# Minibinder substitutions against a Bacillus cereus minor capsid protein

Target, the Bacillus cereus minor capsid protein (possibly a single domain of it): MIIKKDVPQLPKHWLIHRIEYHEYVEPSQFGGNESYKPSIVIEYVRVDLTISNTSNNTSEDVKYAGVIFIDVKNSENVPTNFVQKSKIVFEGRDYKLVNAKPCNSDIALHHWELEVI

Starting minibinder, 94 residues: SEVEAAVEAEKRFVYRILRNNPKEAGELALDFLEMLLQMLEGEELEKELWDVLDIRKRSGLDKKYYEKIFKEHMKKYPDNKTVKKVYDEYFINN

Computed backbone of the complex, before any changes:
Amino acid sequence: MIIKKDVPQLPKHWLIHRIEYHEYVEPSQFGGNESYKPSIVIEYVRVDLTISNTSNNTSEDVKYAGVIFIDVKNSENVPTNFVQKSKIVFEGRDYKLVNAKPCNSDIALHHWELEVI
Amino acid sequence: SEVEAAVEAEKRFVYRILRNNPKEAGELALDFLEMLLQMLEGEELEKELWDVLDIRKRSGLDKKYYEKIFKEHMKKYPDNKTVKKVYDEYFINN
Repeated sequence: MIIKKDVPQLPKHWLIHRIEYHEYVEPSQFGGNESYKPSIVIEYVRVDLTISNTSNNTSEDVKYAGVIFIDVKNSENVPTNFVQKSKIVFEGRDYKLVNAKPCNSDIALHHWELEVI
Repeated sequence: SEVEAAVEAEKRFVYRILRNNPKEAGELALDFLEMLLQMLEGEELEKELWDVLDIRKRSGLDKKYYEKIFKEHMKKYPDNKTVKKVYDEYFINN
């Protein structure tokens, strides 16, 4: 039985980091370089850096460098969507967004888990 | 449900922190424990209480901090037999 009506978000005091999000823009059909839109700063996120599936020197075993938790309510300046290949900057280092996993409640988007490499 | 989704989200978060920062995960799980006690009851609460106590064990954080939360809850809600059951099994009987 549910005691309270409010659905809890990720507690804000768990979200101790900030990142820059540079949205990827594909090159035109005529070529050119990859580019990024002007960056935004996403506040109150949690960056959890781990190396996953690294065993030998094979590059196929390295999946991502970490996961970034972004809460749709308690994080600030959160875009409505994330674009694959976007650049994430954290503590002066660049990461590539590999996958943005929306984590939903029954009625709405609850938070994002961004996989970065 | 909405509550189940929130419980799963917070549990997943704490378990990820546990892999890299066990002591911090133990401290964060105190918040998770309080949320569980506020949002769940009965069999659902019992299942989640055992998960949070597993996190406590793996974190290495002193169990006295968890025991305090259980005791405070049992003082306020002496009719909550689920919490008493888990308390006795984990803190009293082993």

The site on the target combined a loop (V7 to P11), helical H13 and W14, a strand surface including R46, D48, T50, V67, F69 and E113, and a second loop (S105 to I107). The binder faced it with helices 1 and 2. All structures and effects described here came from computational prediction, and none was measured. Each round was compared with the parent sequence, meaning the best design up to that point.

## Round 1: D31N

Introduced into the binder, D31N gave a lower predicted affinity. D31, in helix 2, had hydrogen-bonded to target H13 and W14 and rested against W14. The variant could not be placed reliably on the target. Asparagine keeps the size but drops the charge, so the charge probably mattered.

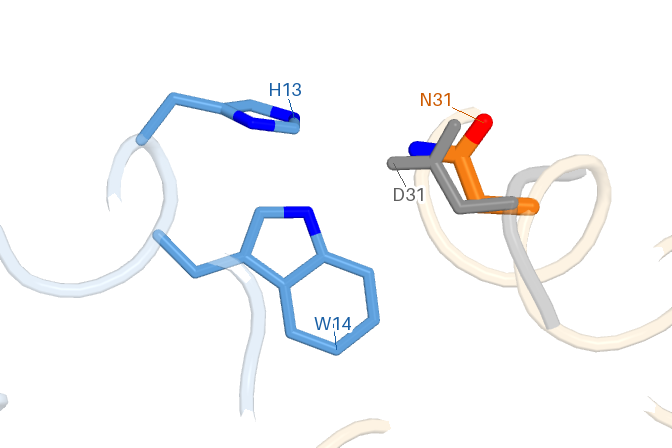
D31N beside target H13 and W14, with the old side chain gray, the new one orange and target residues blue. Only one of the repeated predictions is pictured each time, with dashes for its possible hydrogen bonds; the text follows the consensus of the predictions, so the two can differ.

## Round 2: D31A

With D31A installed, the design was predicted to be an inferior binder. Alanine has no side-chain acceptor for target H13 or W14, and again no dependable complex emerged. D31 was retained.

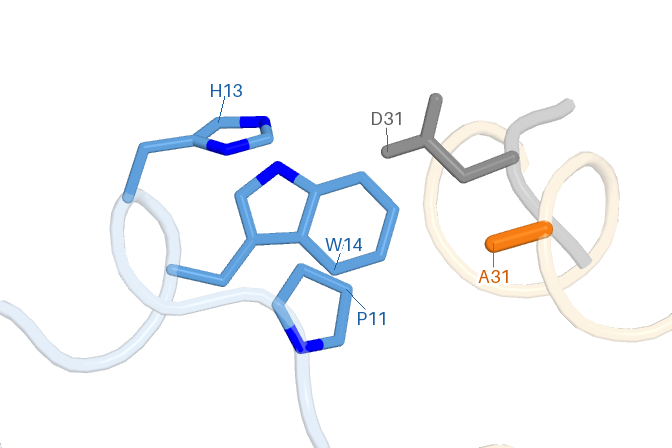
D31A with target P11, H13 and W14.

## Round 3: Q38E

Summary for Q38E: a neutral change in predicted binding. Q38, in helix 2, had only grazed target I3 and K4, and glutamate only grazed K5. The added charge seemed too peripheral to matter and was not kept.

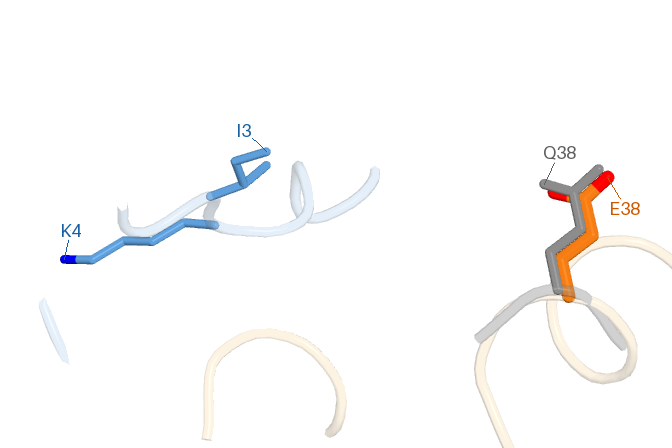
Q38E with target I3 and K4.

## Round 4: L40Q

Introduced into the binder, L40Q left the predicted affinity about the same. This loop position brushed target I3 as leucine and I2 as glutamine, so there was apparently little hydrophobic contact to lose. The parent sequence stood.

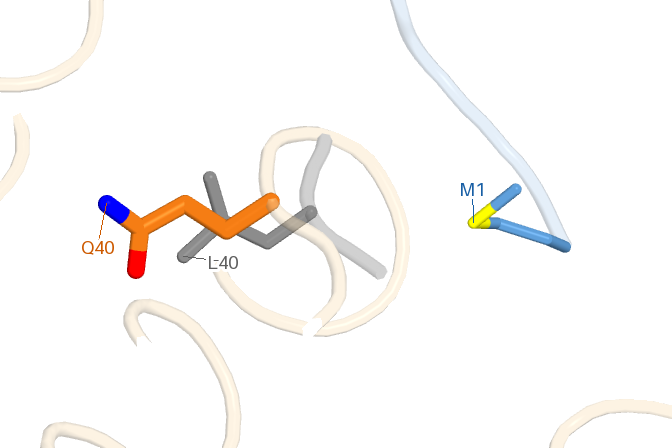
L40Q near target M1.

## Round 5: F13Y

With F13Y installed, the design was expected to be a weaker binder. F13, in helix 1, had nestled among target L10, W14, R46 and F69. The tyrosine variant had no trustworthy binding mode, perhaps because this largely nonpolar pocket offered its hydroxyl neither room nor a partner. F13 stayed.

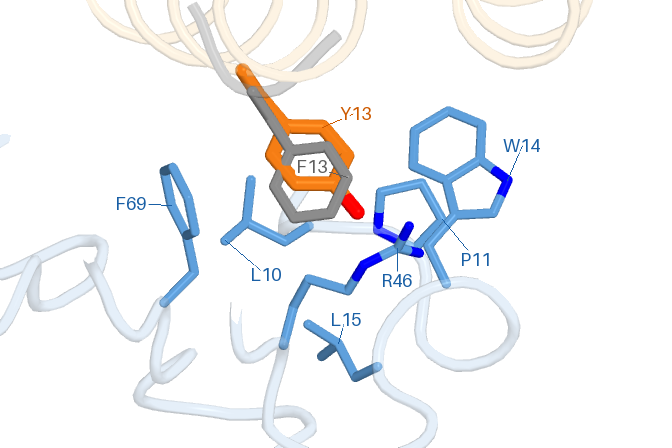
F13Y among target L10, P11, W14, L15, R46 and F69.

## Round 6: E10R

Summary for E10R: an improvement in predicted binding. E10, in helix 1, had lain against target P11 and W14. Arginine preserved that packing and added a hydrogen bond to the backbone of target Q9, although binder D31 stopped packing against W14. Unlike glutamate, arginine can donate to a backbone carbonyl, which plausibly explained the gain. E10R entered the parent sequence.

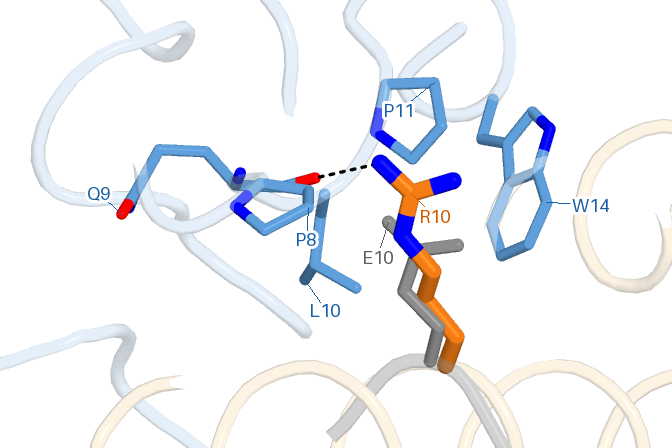
E10R with target P8, Q9, L10, P11 and W14.

## Round 7: L28Q and Q38L

Introduced together, L28Q and Q38L sharply compromised the predicted affinity, and both were dropped. In helix 2, L28 had leaned on target W14, while Q38 had no stable target contact. No convincing complex formed in the model. Putting a polar amide against the tryptophan ring was the likelier cause, but neither substitution was tested alone.

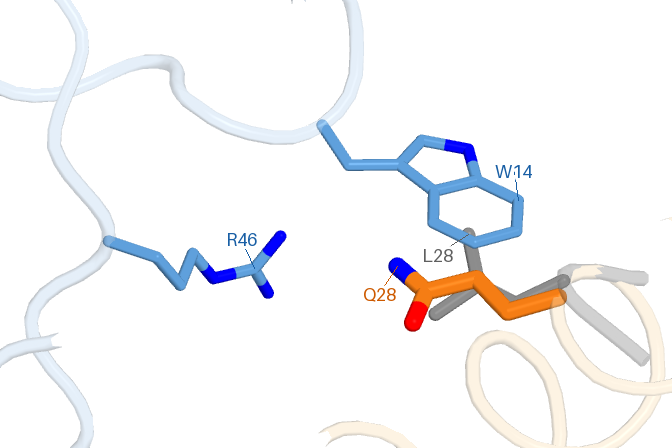
L28Q with target W14 and R46.

## Round 8: I17E and E24Q

With I17E and E24Q installed, the design was predicted to be a far poorer binder. I17, in helix 1, had just reached target R46, and E24, in helix 2, had formed a salt bridge with it. The variant's placement was uncertain. Losing that bridge, putting a charge at a hydrophobic position, or both could have been responsible. Neither substitution was kept.

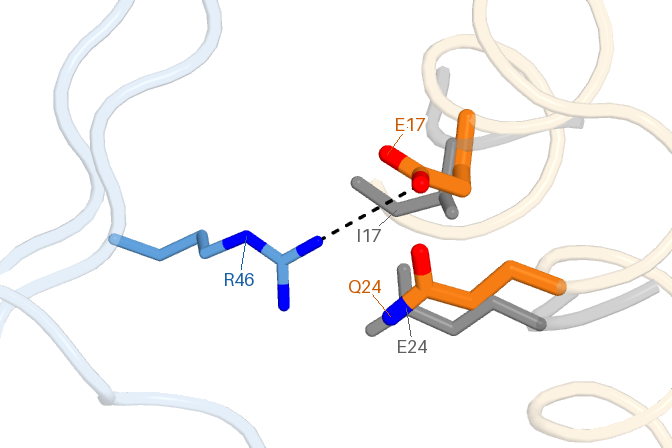
I17E and E24Q around target R46.

## Round 9: R16Y

Summary for R16Y: a gain in predicted binding, and it was carried forward. In the parent sequence, R16 of helix 1 had packed against target D48, V67 and F69 and formed a salt bridge with D48. Tyrosine gave up D48 but kept V67 and F69, suggesting that an aromatic ring suited this hydrophobic patch well enough to outweigh the ion pair. Binder R10 also gained a hydrogen bond to the target P8 backbone, and binder D31 settled back against W14.

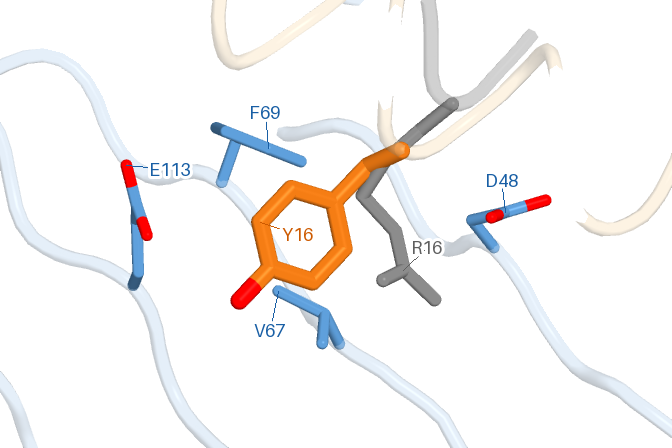
R16Y with target D48, V67, F69 and E113.

## Round 10: E2W

Introduced into the binder, E2W gave a much lower predicted affinity. E2, at the start of helix 1, had fitted against target V7, D106 and I107, hydrogen-bonding to S105 and the I107 backbone despite the nearby like charge of D106. Tryptophan yielded no reliable complex, possibly because it was too bulky for the space between the loops and could not replace those bonds. E2 remained.

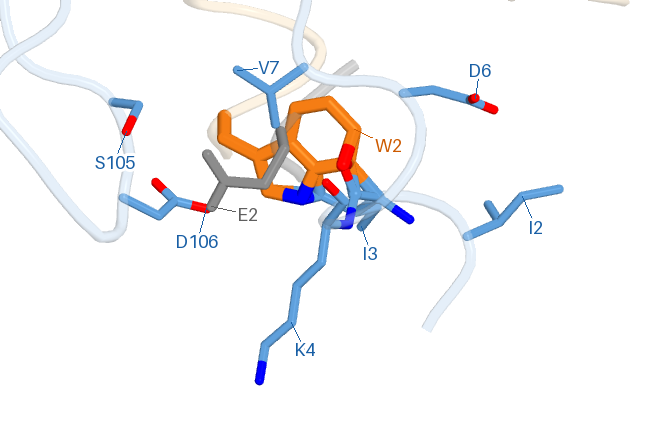
E2W with target I2, I3, K4, D6, V7, S105 and D106.

## Round 11: R10S

With R10S installed, the design was expected to be a far inferior binder, and R10 was retained. Arginine had hydrogen-bonded to the backbone of target P8 and Q9 while lying along P11 and W14. The model could not settle on a position for the variant. Serine was probably too short to reach the loop or to provide the packing that both glutamate and arginine had supplied.

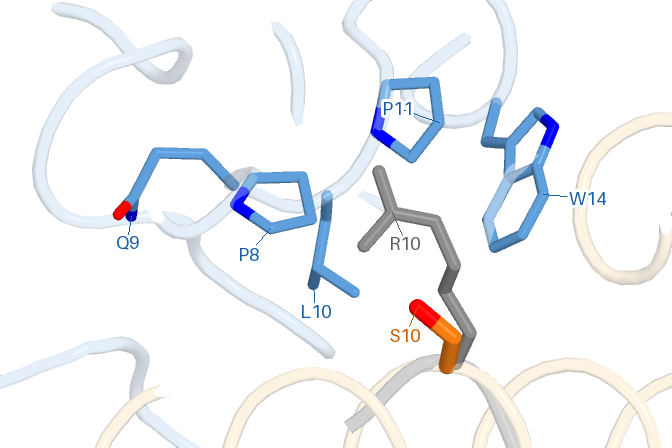
R10S with target P8, Q9, L10, P11 and W14.

## Round 12: I17L and N20S

Summary for I17L with N20S: an improvement in predicted binding, and both joined the parent sequence. In helix 1, I17 had packed against target D48, whereas leucine only skimmed R46 and D48. N20 had hydrogen-bonded to target D48 and T50 and packed against T50, while serine kept just the D48 bond. Elsewhere, binder A9 came to rest on target L10, and binder E2 lost its packing on D106 and its bond to the I107 backbone. These contacts did not readily explain the gain, and neither substitution could be credited separately.

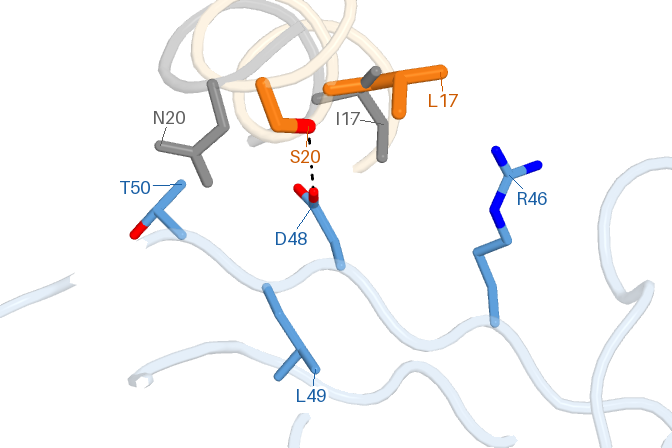
N20S and I17L with target R46, D48, L49 and T50.

## Round 13: R12Y and M35I

Introduced together, R12Y and M35I greatly reduced the predicted affinity and were discarded. R12, in helix 1, had packed against target E113 and formed a salt bridge with it, despite lying near the positive K101. M35, in helix 2, had no persistent target contact. The variant lacked a credible docked structure. Loss of the bridge was a reasonable suspect, though an effect of the branched isoleucine on helix 2 could not be excluded.

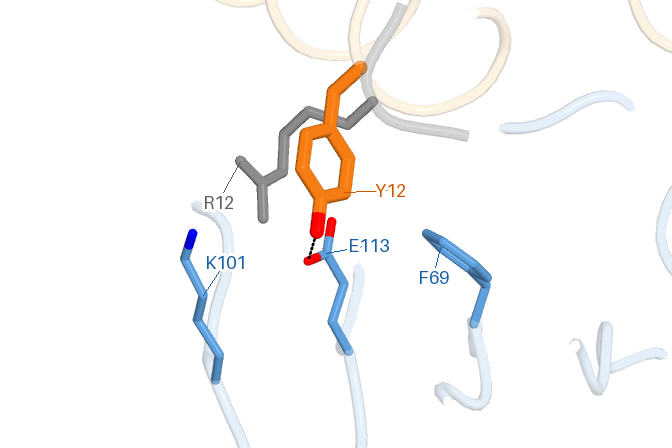
R12Y with target F69, K101 and E113.

## Round 14: D31E

With D31E installed, the design was predicted to be a superior binder, and it became the parent sequence. Glutamate kept aspartate's hydrogen bonds to target H13 and W14 and its packing on W14, and also packed against H13. Binder R12 gained contact with target F69. Together with the asparagine and alanine results, this suggested that the position favored a carboxylate, with the extra methylene allowing a closer fit.

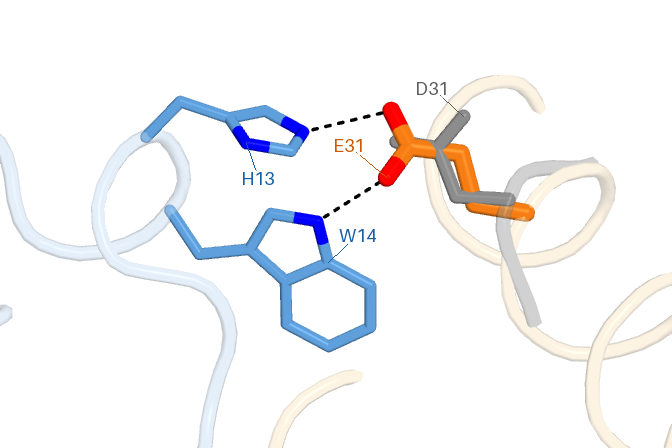
D31E beside target H13 and W14.

## Round 15: I55L

Summary for I55L: no appreciable change in predicted binding. Neither side chain at this helix 3 position made lasting contact with the target, as fitted a conservative exchange away from the interface. I55 was left in place.

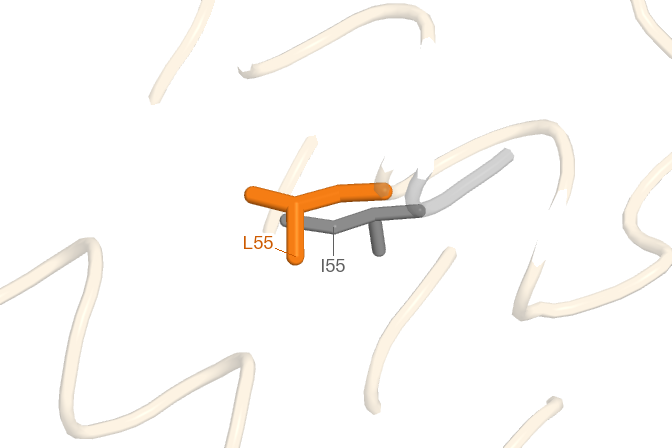
I55L, with no target residue close enough to be drawn.

## Round 16: E2A and L28F

Introduced together, E2A and L28F lowered the predicted affinity and were not adopted. Binder E2 had packed against target V7 and I107; alanine kept V7, lost I107 and made a backbone hydrogen bond to D106. Phenylalanine at 28 lay against target W14, as leucine had. Binder F13 gained packing on target L10, and binder M35 on P8. However, binder S1 and L17 lost backbone hydrogen bonds to target D106 and D48, respectively, and binder R12 left F69. The interface appeared to have shifted, but the loss could not be assigned to either substitution.

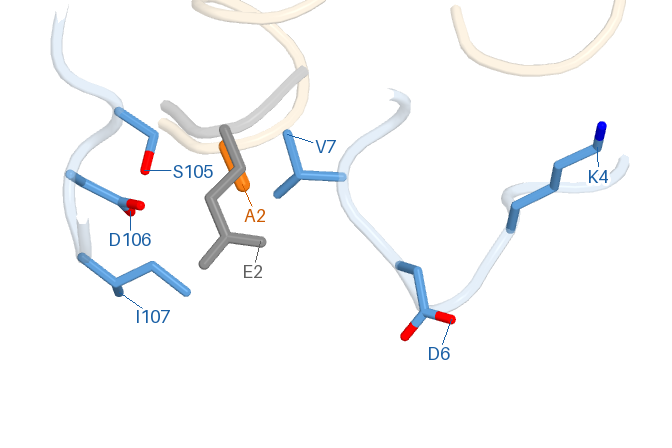
E2A with target K4, D6, V7, S105, D106 and I107.

## Final design

The best design came from round 14: SEVEAAVEARKRFVYYLLRSNPKEAGELALEFLEMLLQMLEGEELEKELWDVLDIRKRSGLDKKYYEKIFKEHMKKYPDNKTVKKVYDEYFINN

It carried E10R, R16Y, I17L, N20S and D31E. Its predicted binding was far better than that of the starting design, and its interface was modelled with confidence.

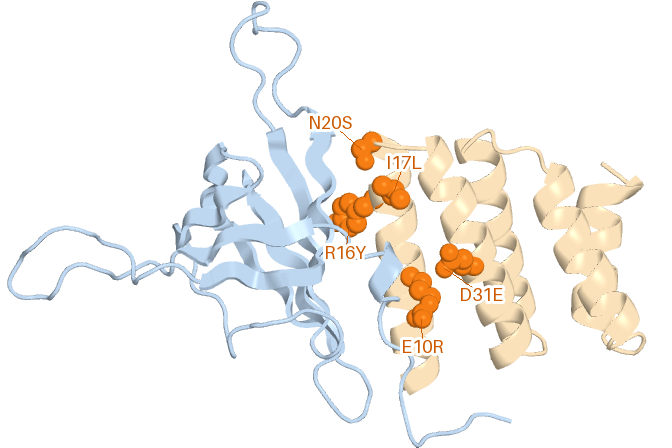
The final complex, with the target pale blue, the binder pale orange and side chains that differ from the start as orange spheres.

## What the predictions favored for this target

The predictions favored surrounding target W14 with nonpolar contacts, supplied by binder F13, V14, L28 and the stem of R10. Position 10 did best as a long hydrogen-bond donor reaching the target backbone near Q9, and position 31 as an acid, preferably glutamate, facing H13 and W14. On the strand surface, tyrosine at binder position 16 suited target V67 and F69, and L17 with S20 was favored as a pair beside D48.

The best design also kept salt bridges from binder R12 to target E113 and from binder E24 to target R46, although each was removed only alongside another substitution. Binder E2, against target V7 and I107, was not bettered.

The predictions argued against a neutral residue at binder position 31, a hydroxyl on the ring at 13, a short side chain at 10 and a bulky aromatic at 2. Paired results also advised caution over polar residues at 28 and charge at 17. Single substitutions at the outlying positions 38, 40 and 55 made little predicted difference.